# Fitting a nanobody to a YCII-related domain

How does a binder grip a surface that offers mostly small side chains and negative charge? This site, on a YCII-related domain-containing protein from Pseudomonadota, is largely helical, with alanines, a serine, a histidine and a proline lying among glutamates.

Target sequence: MPFSAPYVLIASMDVALEHERLFNEIYDEHAAHLASVPGVRKVTRMKGQPFRIRIGGELVPMPEPDPIYTAIYEIDDPKVLESEAWAEACEAGRWASEIRQHTRNRKHHIYKISPSEREFSILHTITY

Starting nanobody: EVQLVESGGGLVQAGGSLRLSCVASGITVETSSLAWYRQPPGNERDWVATIFRRYPSYADSVKGRFTVSRDNAKNTLYLQMNSLEPEDTATYYCWDVPKKIWGQGTLVTVSS

The predicted pose of the binder on its target:
């Protein structure tokens, strides 16, 4: 899944276990409103997983991420996050009233996507 | 529960104009996030425009020619299409972004 936008916002948080099902329902709606803000191209939600990876000849277990829930926002420019549309979308629907108070450990980071010359891949399909 | 019903499609000559309507039930257009997509014959659905409250956004291919708007009293979303080109020929769909619900579509044919 290549990113099509020049920037990504990585928004991560935890939720109180007893509210997890409602969190996912409401966050799906919240993300849809945020995806509809001008300058937001795509929003993808994910839940972290533990895994193992071979490093230095050893199979190393890695814990699930902290925080465990992440949303990736592909955006045109960081100023999108300062827009009135973004601010209104953050407060739209049931997020602020029903679920926000049950979330914690919020960590948000923005990244500029590297130029294409720093992308490395094996082409799987070649059409002429 | 949620239904989106498009109308206003038809045959129009290049350079002409057409307004599509999407009547919603089970949601409130004013507070929802809604989009227009189009599916050219034999192709996938392409994003056309989205509106969140008073904030519209448009695909580059339609910017300046198409305008999305709504009538809250009629709970209806509109797509005003001006300066139509044969490449705009497609079935146009209304889409509710949070609920991921499609309308049935309305066919627009632009003749040269």
């Amino acid at each position: 899944m290549p990113f099509s936008a020049p920037y990504v916002l990585i928004a991560s948080m935890d939720v109180a276990l007893e509210h997890e099902r409602l969190f996912n329902e409401i966050y799906d709606e919240h993300a849809a409103h945020l995806a509809s803000v001008p300058g937001v191209r795509k929003v993808t939600r994910m839940k972290g997983q533990p895994f193992r990876i071979r490093i230095g000849g050893e199979l190393v277990p890695m814990p699930e991420p902290d925080p465990i829930y992440t949303a990736i926002y592909e955006i045109d420019d960081p100023k999108v996050l300062e827009s009135e549309a973004w601010a209104e979308a953050c407060e739209a629907g049931r997020w602020a009233s029903e679920i926000r108070q049950h979330t914690r450990n919020r960590k948000h980071h923005i990244y500029k996507i590297s130029p294409s010359e720093r992308e490395f891949s094996i082409l799987h399909t070649i059409t002429y | 529960e949620v239904q989106l019903v498009e109308s206003g499609g038809g045959l129009v000559q290049a350079g002409g104009s057409l307004r599509l309507s999407c009547v919603a039930s089970g949601i409130t257009v004013e507070t929802s996030s809604l989009a227009w997509y189009r599916q050219p014959p034999g192709n996938e659905r392409d994003w056309v425009a989205t509106i969140f409250r008073r904030y519209p956004s448009y695909a580059d291919s339609v910017k300046g020619r198409f305008t999305v708007s709504r009538d809250n009293a009629k709970n209806t979303l509109y797509l005003q299409m001006n300066s139509l080109e044969p490449e705009d020929t497609a079935t146009y769909y209304c889409w509710d972004v949070p609920k991921k619900i499609w309308g049935q579509g309305t066919l627009v044919t632009v003749s040269s």

Nothing here is measured in a lab: every structure and outcome is computed. Numbering runs sequentially along each chain, with no antibody scheme. Each mutant is made from, and compared with, the best design so far, called the working design. Mutations are always in the binder.

## Mutant 1

Q: In CDR2, Y55 lies against target P38, E84, A85 and E88 and hydrogen bonds to E88, while P56 grazes P38. Would Y to L at position 55 with P to F at position 56 improve predicted binding?

A: No, it is a large setback. The binder docks differently, with L55 on target A32 and H33 and F56 making no lasting contact. Either mutation could be responsible.

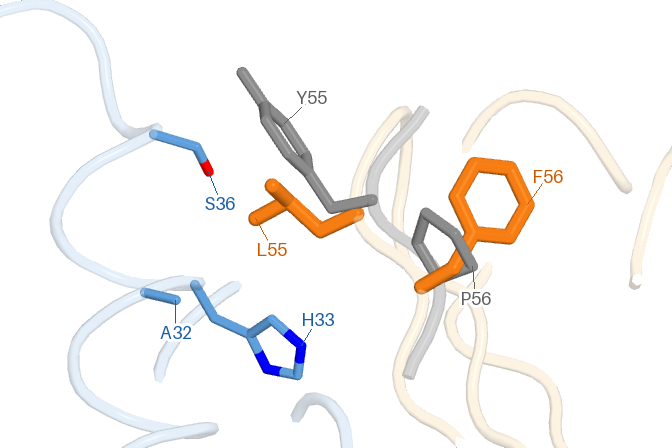
Y to L at position 55 and P to F at position 56 near target A32, H33 and S36, with the old binder laid onto the new pose (old side chains gray, new orange, target blue). The close-ups each come from a single predicted structure, whose polar contacts are dashed; some don't hold up in repeat predictions, and the text doesn't count them.

## Mutant 2

Q: V97 in CDR3 rests on target A32. Is V to L at position 97 predicted to give the better binder?

A: Yes, it is predicted better. L97 packs against target S36, and binder S33 gains packing on target H33. The longer side chain probably reaches further along the helix. This becomes the working design.

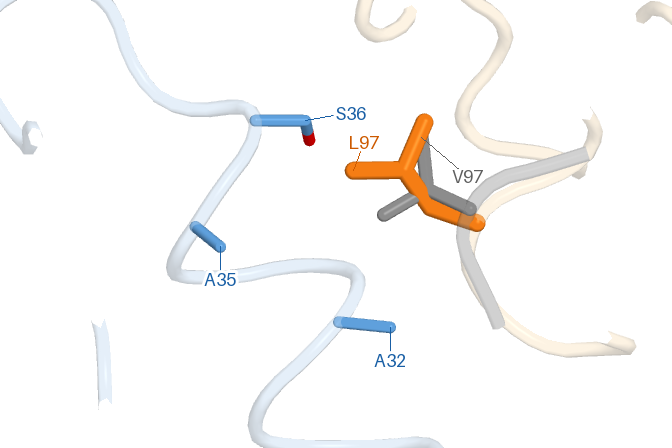
V to L at position 97, with target A32, A35 and S36.

## Mutant 3

Q: S33 in CDR1 hydrogen bonds to target H33 and S36, and P98 in CDR3 touches target A32. Does S to Y at position 33 with P to V at position 98 weaken the modelled interaction?

A: Yes, severely. No reliable pose emerges. Tyrosine may be too bulky for the serine's place, but this pair cannot separate the two effects.

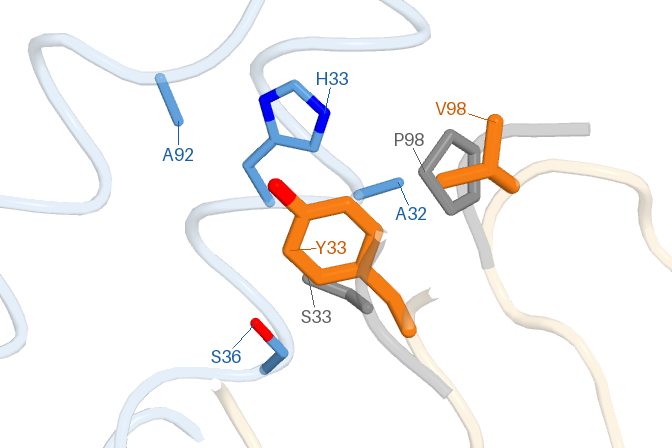
S to Y at position 33 and P to V at position 98, with target A32, H33, S36 and A92.

## Mutant 4

Q: Y55 spans target P38, E84, A85 and E88. How should Y to A at position 55 rank against the working design in predicted binding?

A: Far below it, with no dependable placement on the target. Alanine removes both the broad ring and the hydroxyl that bonds to E88, suggesting that this tyrosine is an anchor.

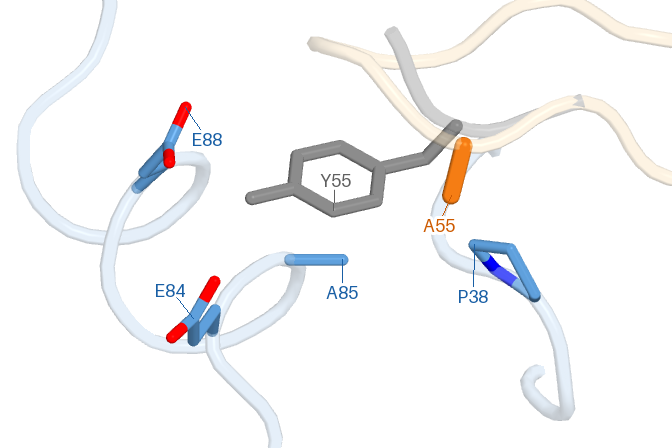
Y to A at position 55, laid onto the earlier pose by target P38, E84, A85 and E88.

## Mutant 5

Q: S33 bonds to target H33 and S36, and S57 in CDR2 sits against target P38. Would S to G at position 33 with S to R at position 57 improve predicted binding?

A: No, it falls a long way. R57 keeps P38 and hydrogen bonds to the target backbone at A35 and V40, while binder K99 gains a salt bridge to target E29. However, G33 only brushes its partners, and binder R53 stops packing on target E88. Losing the serine's bonds may outweigh the gains, though arginine could share the blame.

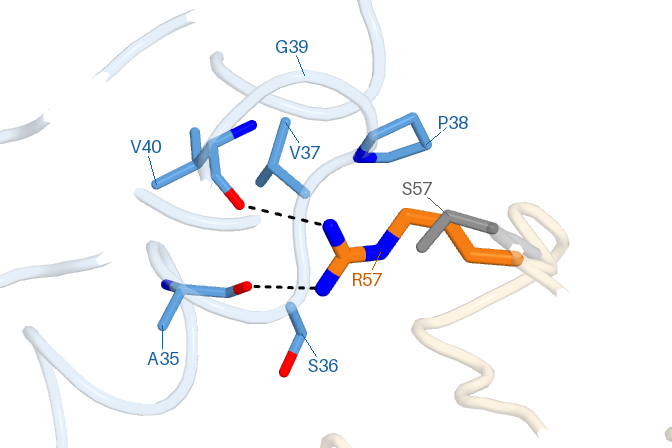
S to R at position 57, with target A35 through V40.

## Mutant 6

Q: L97 touches target S36, and P98 touches target A32. Is L to Y at position 97 with P to V at position 98 predicted to bind better?

A: Yes, it is predicted better. Y97 covers target A32, A35 and S36, and V98 covers E29, A32 and H33. Binder S33 loses its packing on H33 but keeps its hydrogen bonds. Small helix residues plausibly let a flat ring lie close, although the credit belongs to the pair. Both mutations enter the working design.

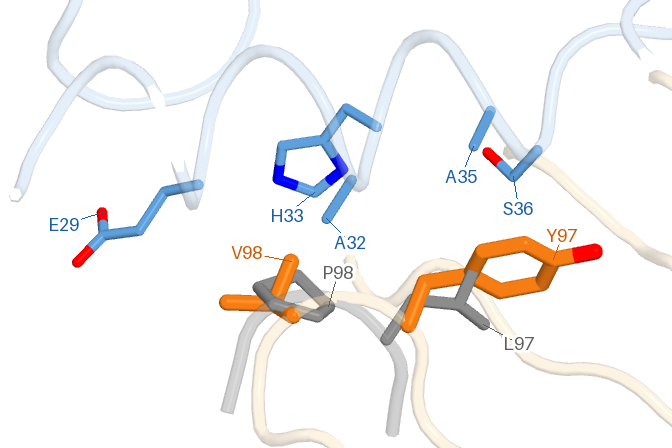
L to Y at position 97 and P to V at position 98, with target E29, A32, H33, A35 and S36.

## Mutant 7

Q: S33 bonds to target H33 and S36, while V98 packs on target E29, A32 and H33. Does S to L at position 33 with V to E at position 98 weaken the computed interaction?

A: Yes, greatly, and the docking becomes uncertain. Leucine's side chain cannot hydrogen bond, and glutamate would bring negative charge near target E29. Either could explain the loss.

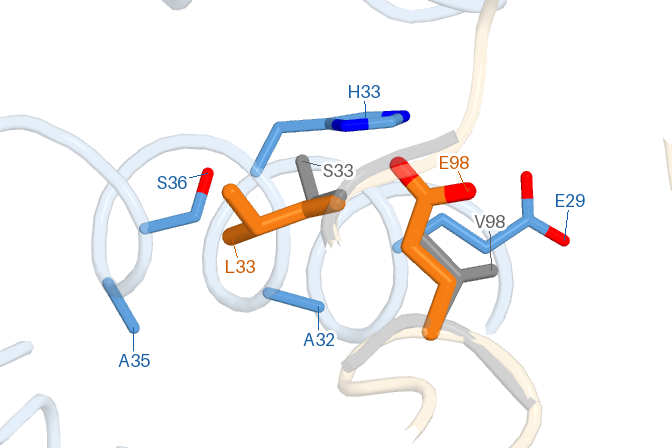
S to L at position 33 and V to E at position 98, laid onto the earlier pose by target E29, A32, H33 and S36.

## Mutant 8

Q: Y97 lies across target A32, A35 and S36. Where should Y to V at position 97 rank in predicted binding?

A: Far below the working design. V97 reaches only A32. Since V98 is still present, this isolates position 97 and suggests that its reach along the helix matters.

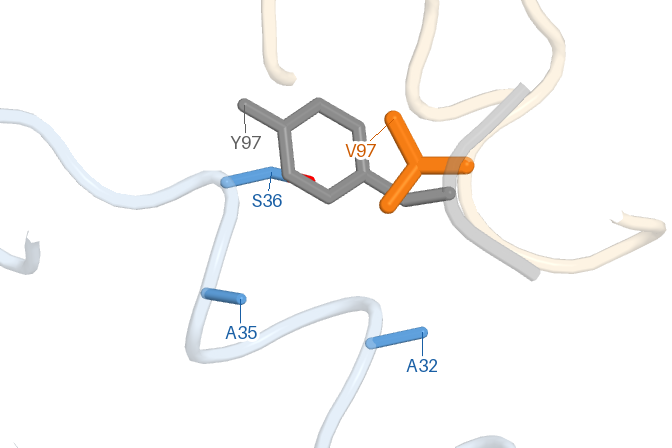
Y to V at position 97, with target A32, A35 and S36.

## Mutant 9

Q: Y55 contacts target P38, E84, A85 and E88, and V98 contacts target E29, A32 and H33. Would Y to R at position 55 with V to A at position 98 improve predicted binding?

A: No, it is a major setback, with no credible pose. Arginine could in principle pair with the glutamates, but it may not replace the ring's packing. Alanine also offers less surface, so the cause stays open.

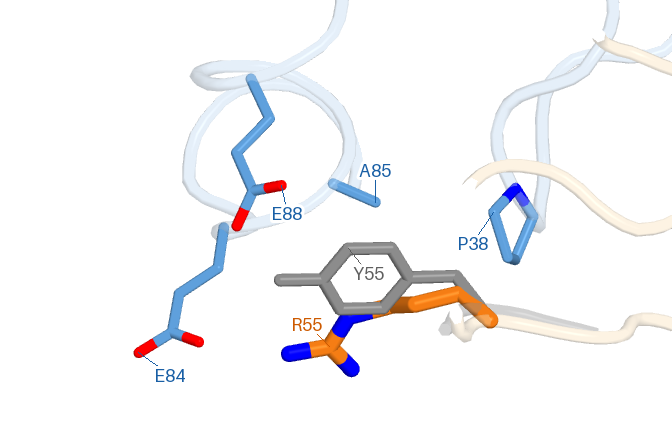
Y to R at position 55, laid onto the earlier pose by target P38, E84, A85 and E88.

## Mutant 10

Q: S57 sits against target P38. Is S to L at position 57 expected to give the better binder?

A: No, it is predicted far worse, and no trustworthy complex forms. A branched, nonpolar side chain may fit poorly beside this target loop. Size alone seems an incomplete explanation, since the mutant carrying R57 does dock.

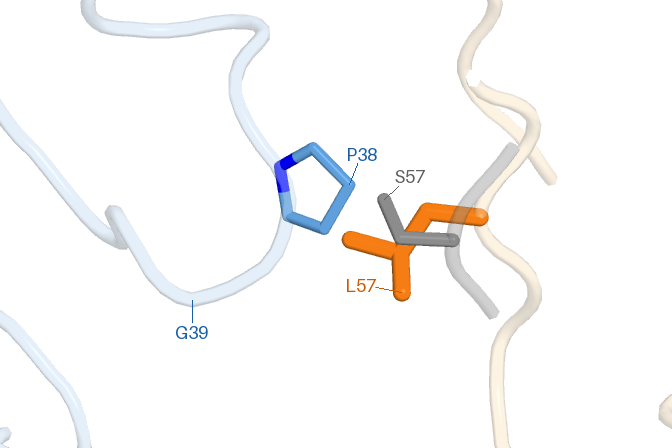
S to L at position 57, laid near target P38 and G39.

## Mutant 11

Q: R53 in CDR2 packs on target E88 and forms a salt bridge with it. Does R to W at position 53 weaken the modelled interaction?

A: Yes, sharply, leaving the binder without a reliable pose. Tryptophan is neutral and rigid, so the likely causes are lost charge pairing and awkward bulk.

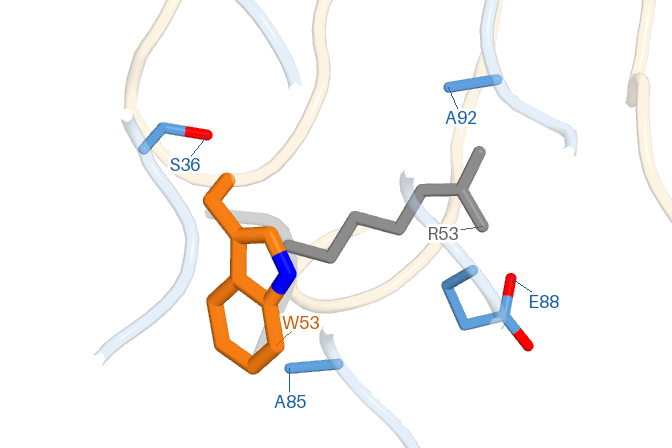
R to W at position 53, with target S36, A85, E88 and A92.

## Mutant 12

Q: F52 in CDR2 bridges target S36, E88, A89 and A92. How should F to V at position 52 rank in predicted binding?

A: Far below the working design. V52 retains only E88 and A89. Binder W47 and R53 find new packing, but S33 loses its bond to target S36, and R54 its salt bridges to target E84 and E88. The ring probably holds its neighbours in register between the helices.

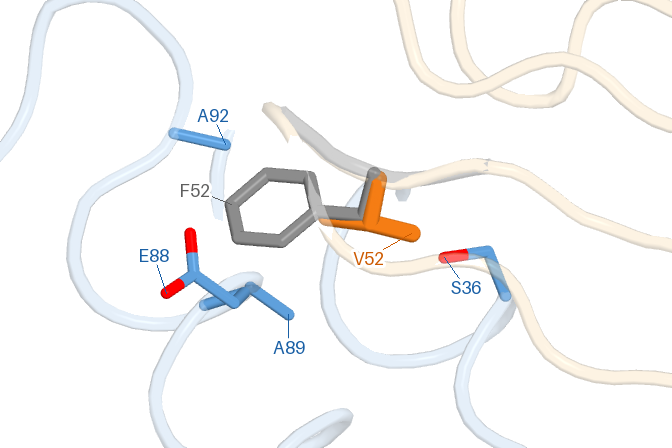
F to V at position 52 by target S36, E88, A89 and A92, with the old binder laid onto the new pose.

## Mutant 13

Q: P56 skims target P38, and K100 in CDR3 has no consistent partner. Would P to E at position 56 with K to Y at position 100 improve predicted binding?

A: No, it is a setback. E56 still only skims P38, Y100 finds no stable contact, and binder F52 loses target S36. The contacts explain little here, though loop shape or added negative charge may matter.

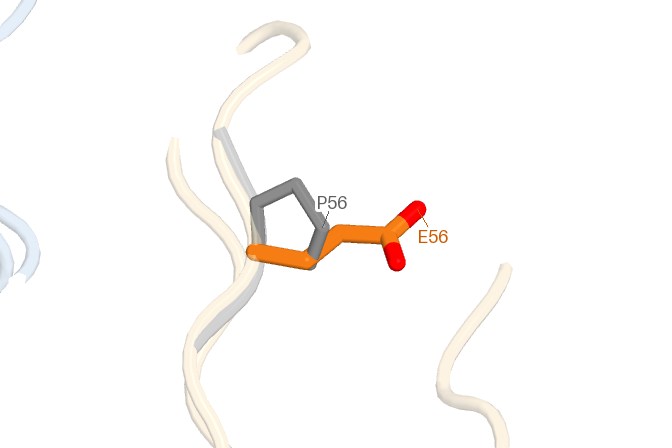
P to E at position 56, with no target residue close enough to draw.

## Mutant 14

Q: T50 in CDR2 touches target S36, and Y97 covers target A32, A35 and S36. Is T to S at position 50 with Y to W at position 97 predicted to bind better?

A: No, it is predicted worse. Both new residues keep the same partners, so the contacts do not explain the drop. The missing methyl or the larger ring may loosen the fit.

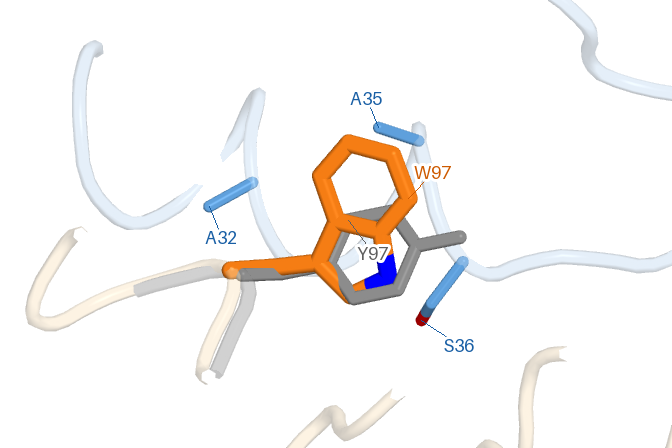
Y to W at position 97, with target A32, A35 and S36.

## Mutant 15

Q: F52 rests on target S36, E88, A89 and A92. Does F to I at position 52 weaken the computed interaction?

A: Yes, by a wide margin. I52 touches target S36, V37, A85, E88 and A89. Despite some gains nearby, binder S33 loses its bond to S36, R54 its salt bridge to target E84, and Y55 its packing on target P38. As with valine, a branched side chain seems to unsettle the surrounding contacts.

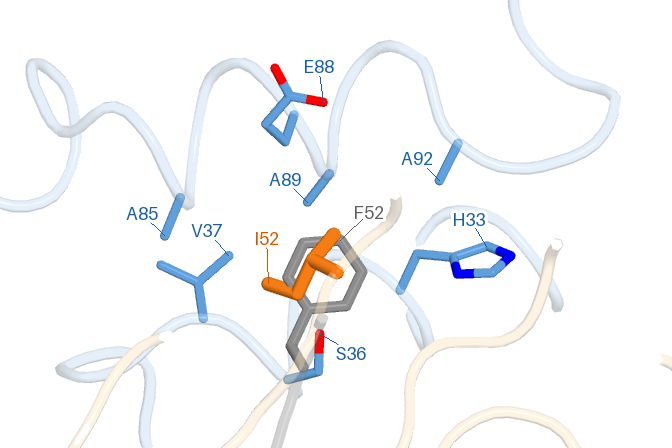
F to I at position 52, with target S36, V37, A85, E88, A89 and A92.

## Mutant 16

Q: Y55 packs around and bonds to target E88, and Y97 covers target A32, A35 and S36. Where should Y to F at position 55 with Y to V at position 97 rank in predicted binding?

A: Far below the working design. F55 keeps the packing without the hydrogen bond, and V97 reaches only A32. That valine causes a large drop by itself in mutant 8, so the value of the Y55 hydroxyl remains unknown.

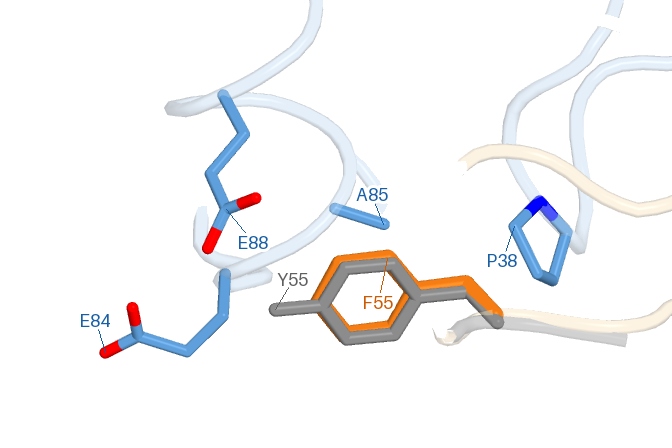
Y to F at position 55, with target P38, E84, A85 and E88.

## Mutant 17

Q: S33 bonds to target H33 and S36, and S57 meets target P38. Would S to D at position 33 with S to M at position 57 improve predicted binding?

A: No, it is a steep loss, with no convincing pose. Aspartate may be costly to bury, and methionine may suit the loop as poorly as leucine. Neither is tested alone.

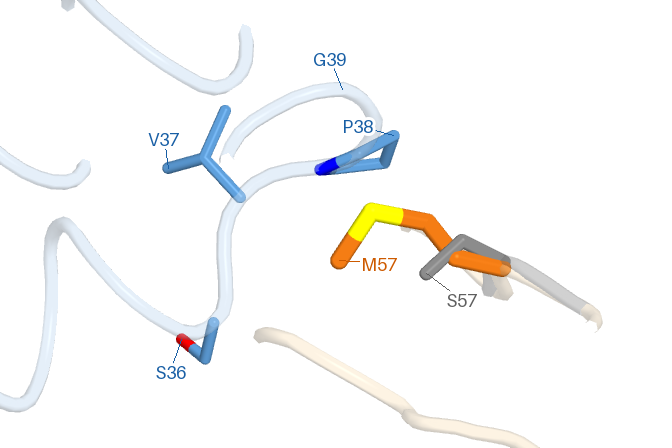
S to M at position 57, laid onto the earlier pose by target S36, V37, P38 and G39.

## What this target wants

The best design is mutant 6, predicted to bind far better than the start. Overall it carries V to Y at position 97 and P to V at position 98.

Final sequence: EVQLVESGGGLVQAGGSLRLSCVASGITVETSSLAWYRQPPGNERDWVATIFRRYPSYADSVKGRFTVSRDNAKNTLYLQMNSLEPEDTATYYCWDYVKKIWGQGTLVTVSS

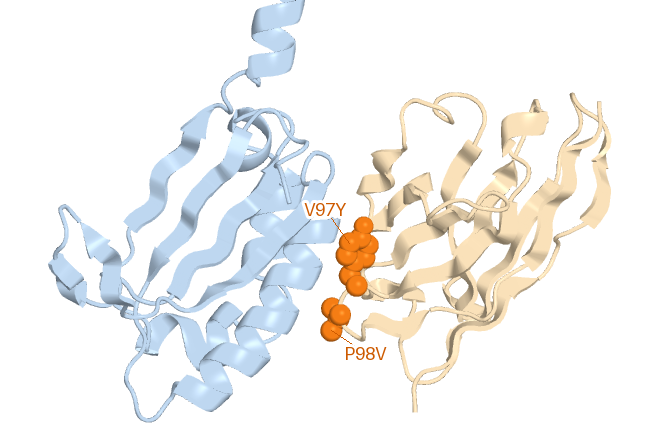
The final complex, with the target pale blue, the binder pale orange and the side chains that differ from the start as orange spheres.

The predictions favor aromatic rings over the target's small residues: binder F52 between the helices, Y55 across target P38, A85 and the adjacent glutamates, and Y97 along target A32, A35 and S36. Beside Y97, compact nonpolar V98 covers target E29, A32 and H33.

Positive binder residues R53 and R54 suit the acidic patch at target E84 and E88, although R54 is never mutated. The predictions also favor keeping small hydroxyl-bearing residues at binder positions 33, 50 and 57, with the caution that 33 and 50 change only in pairs.

They argue against replacing the rings with smaller aliphatic side chains, trading R53 for tryptophan, or placing leucine at position 57. Added contacts do not appear to compensate when the existing hydrogen bonds and salt bridges are lost.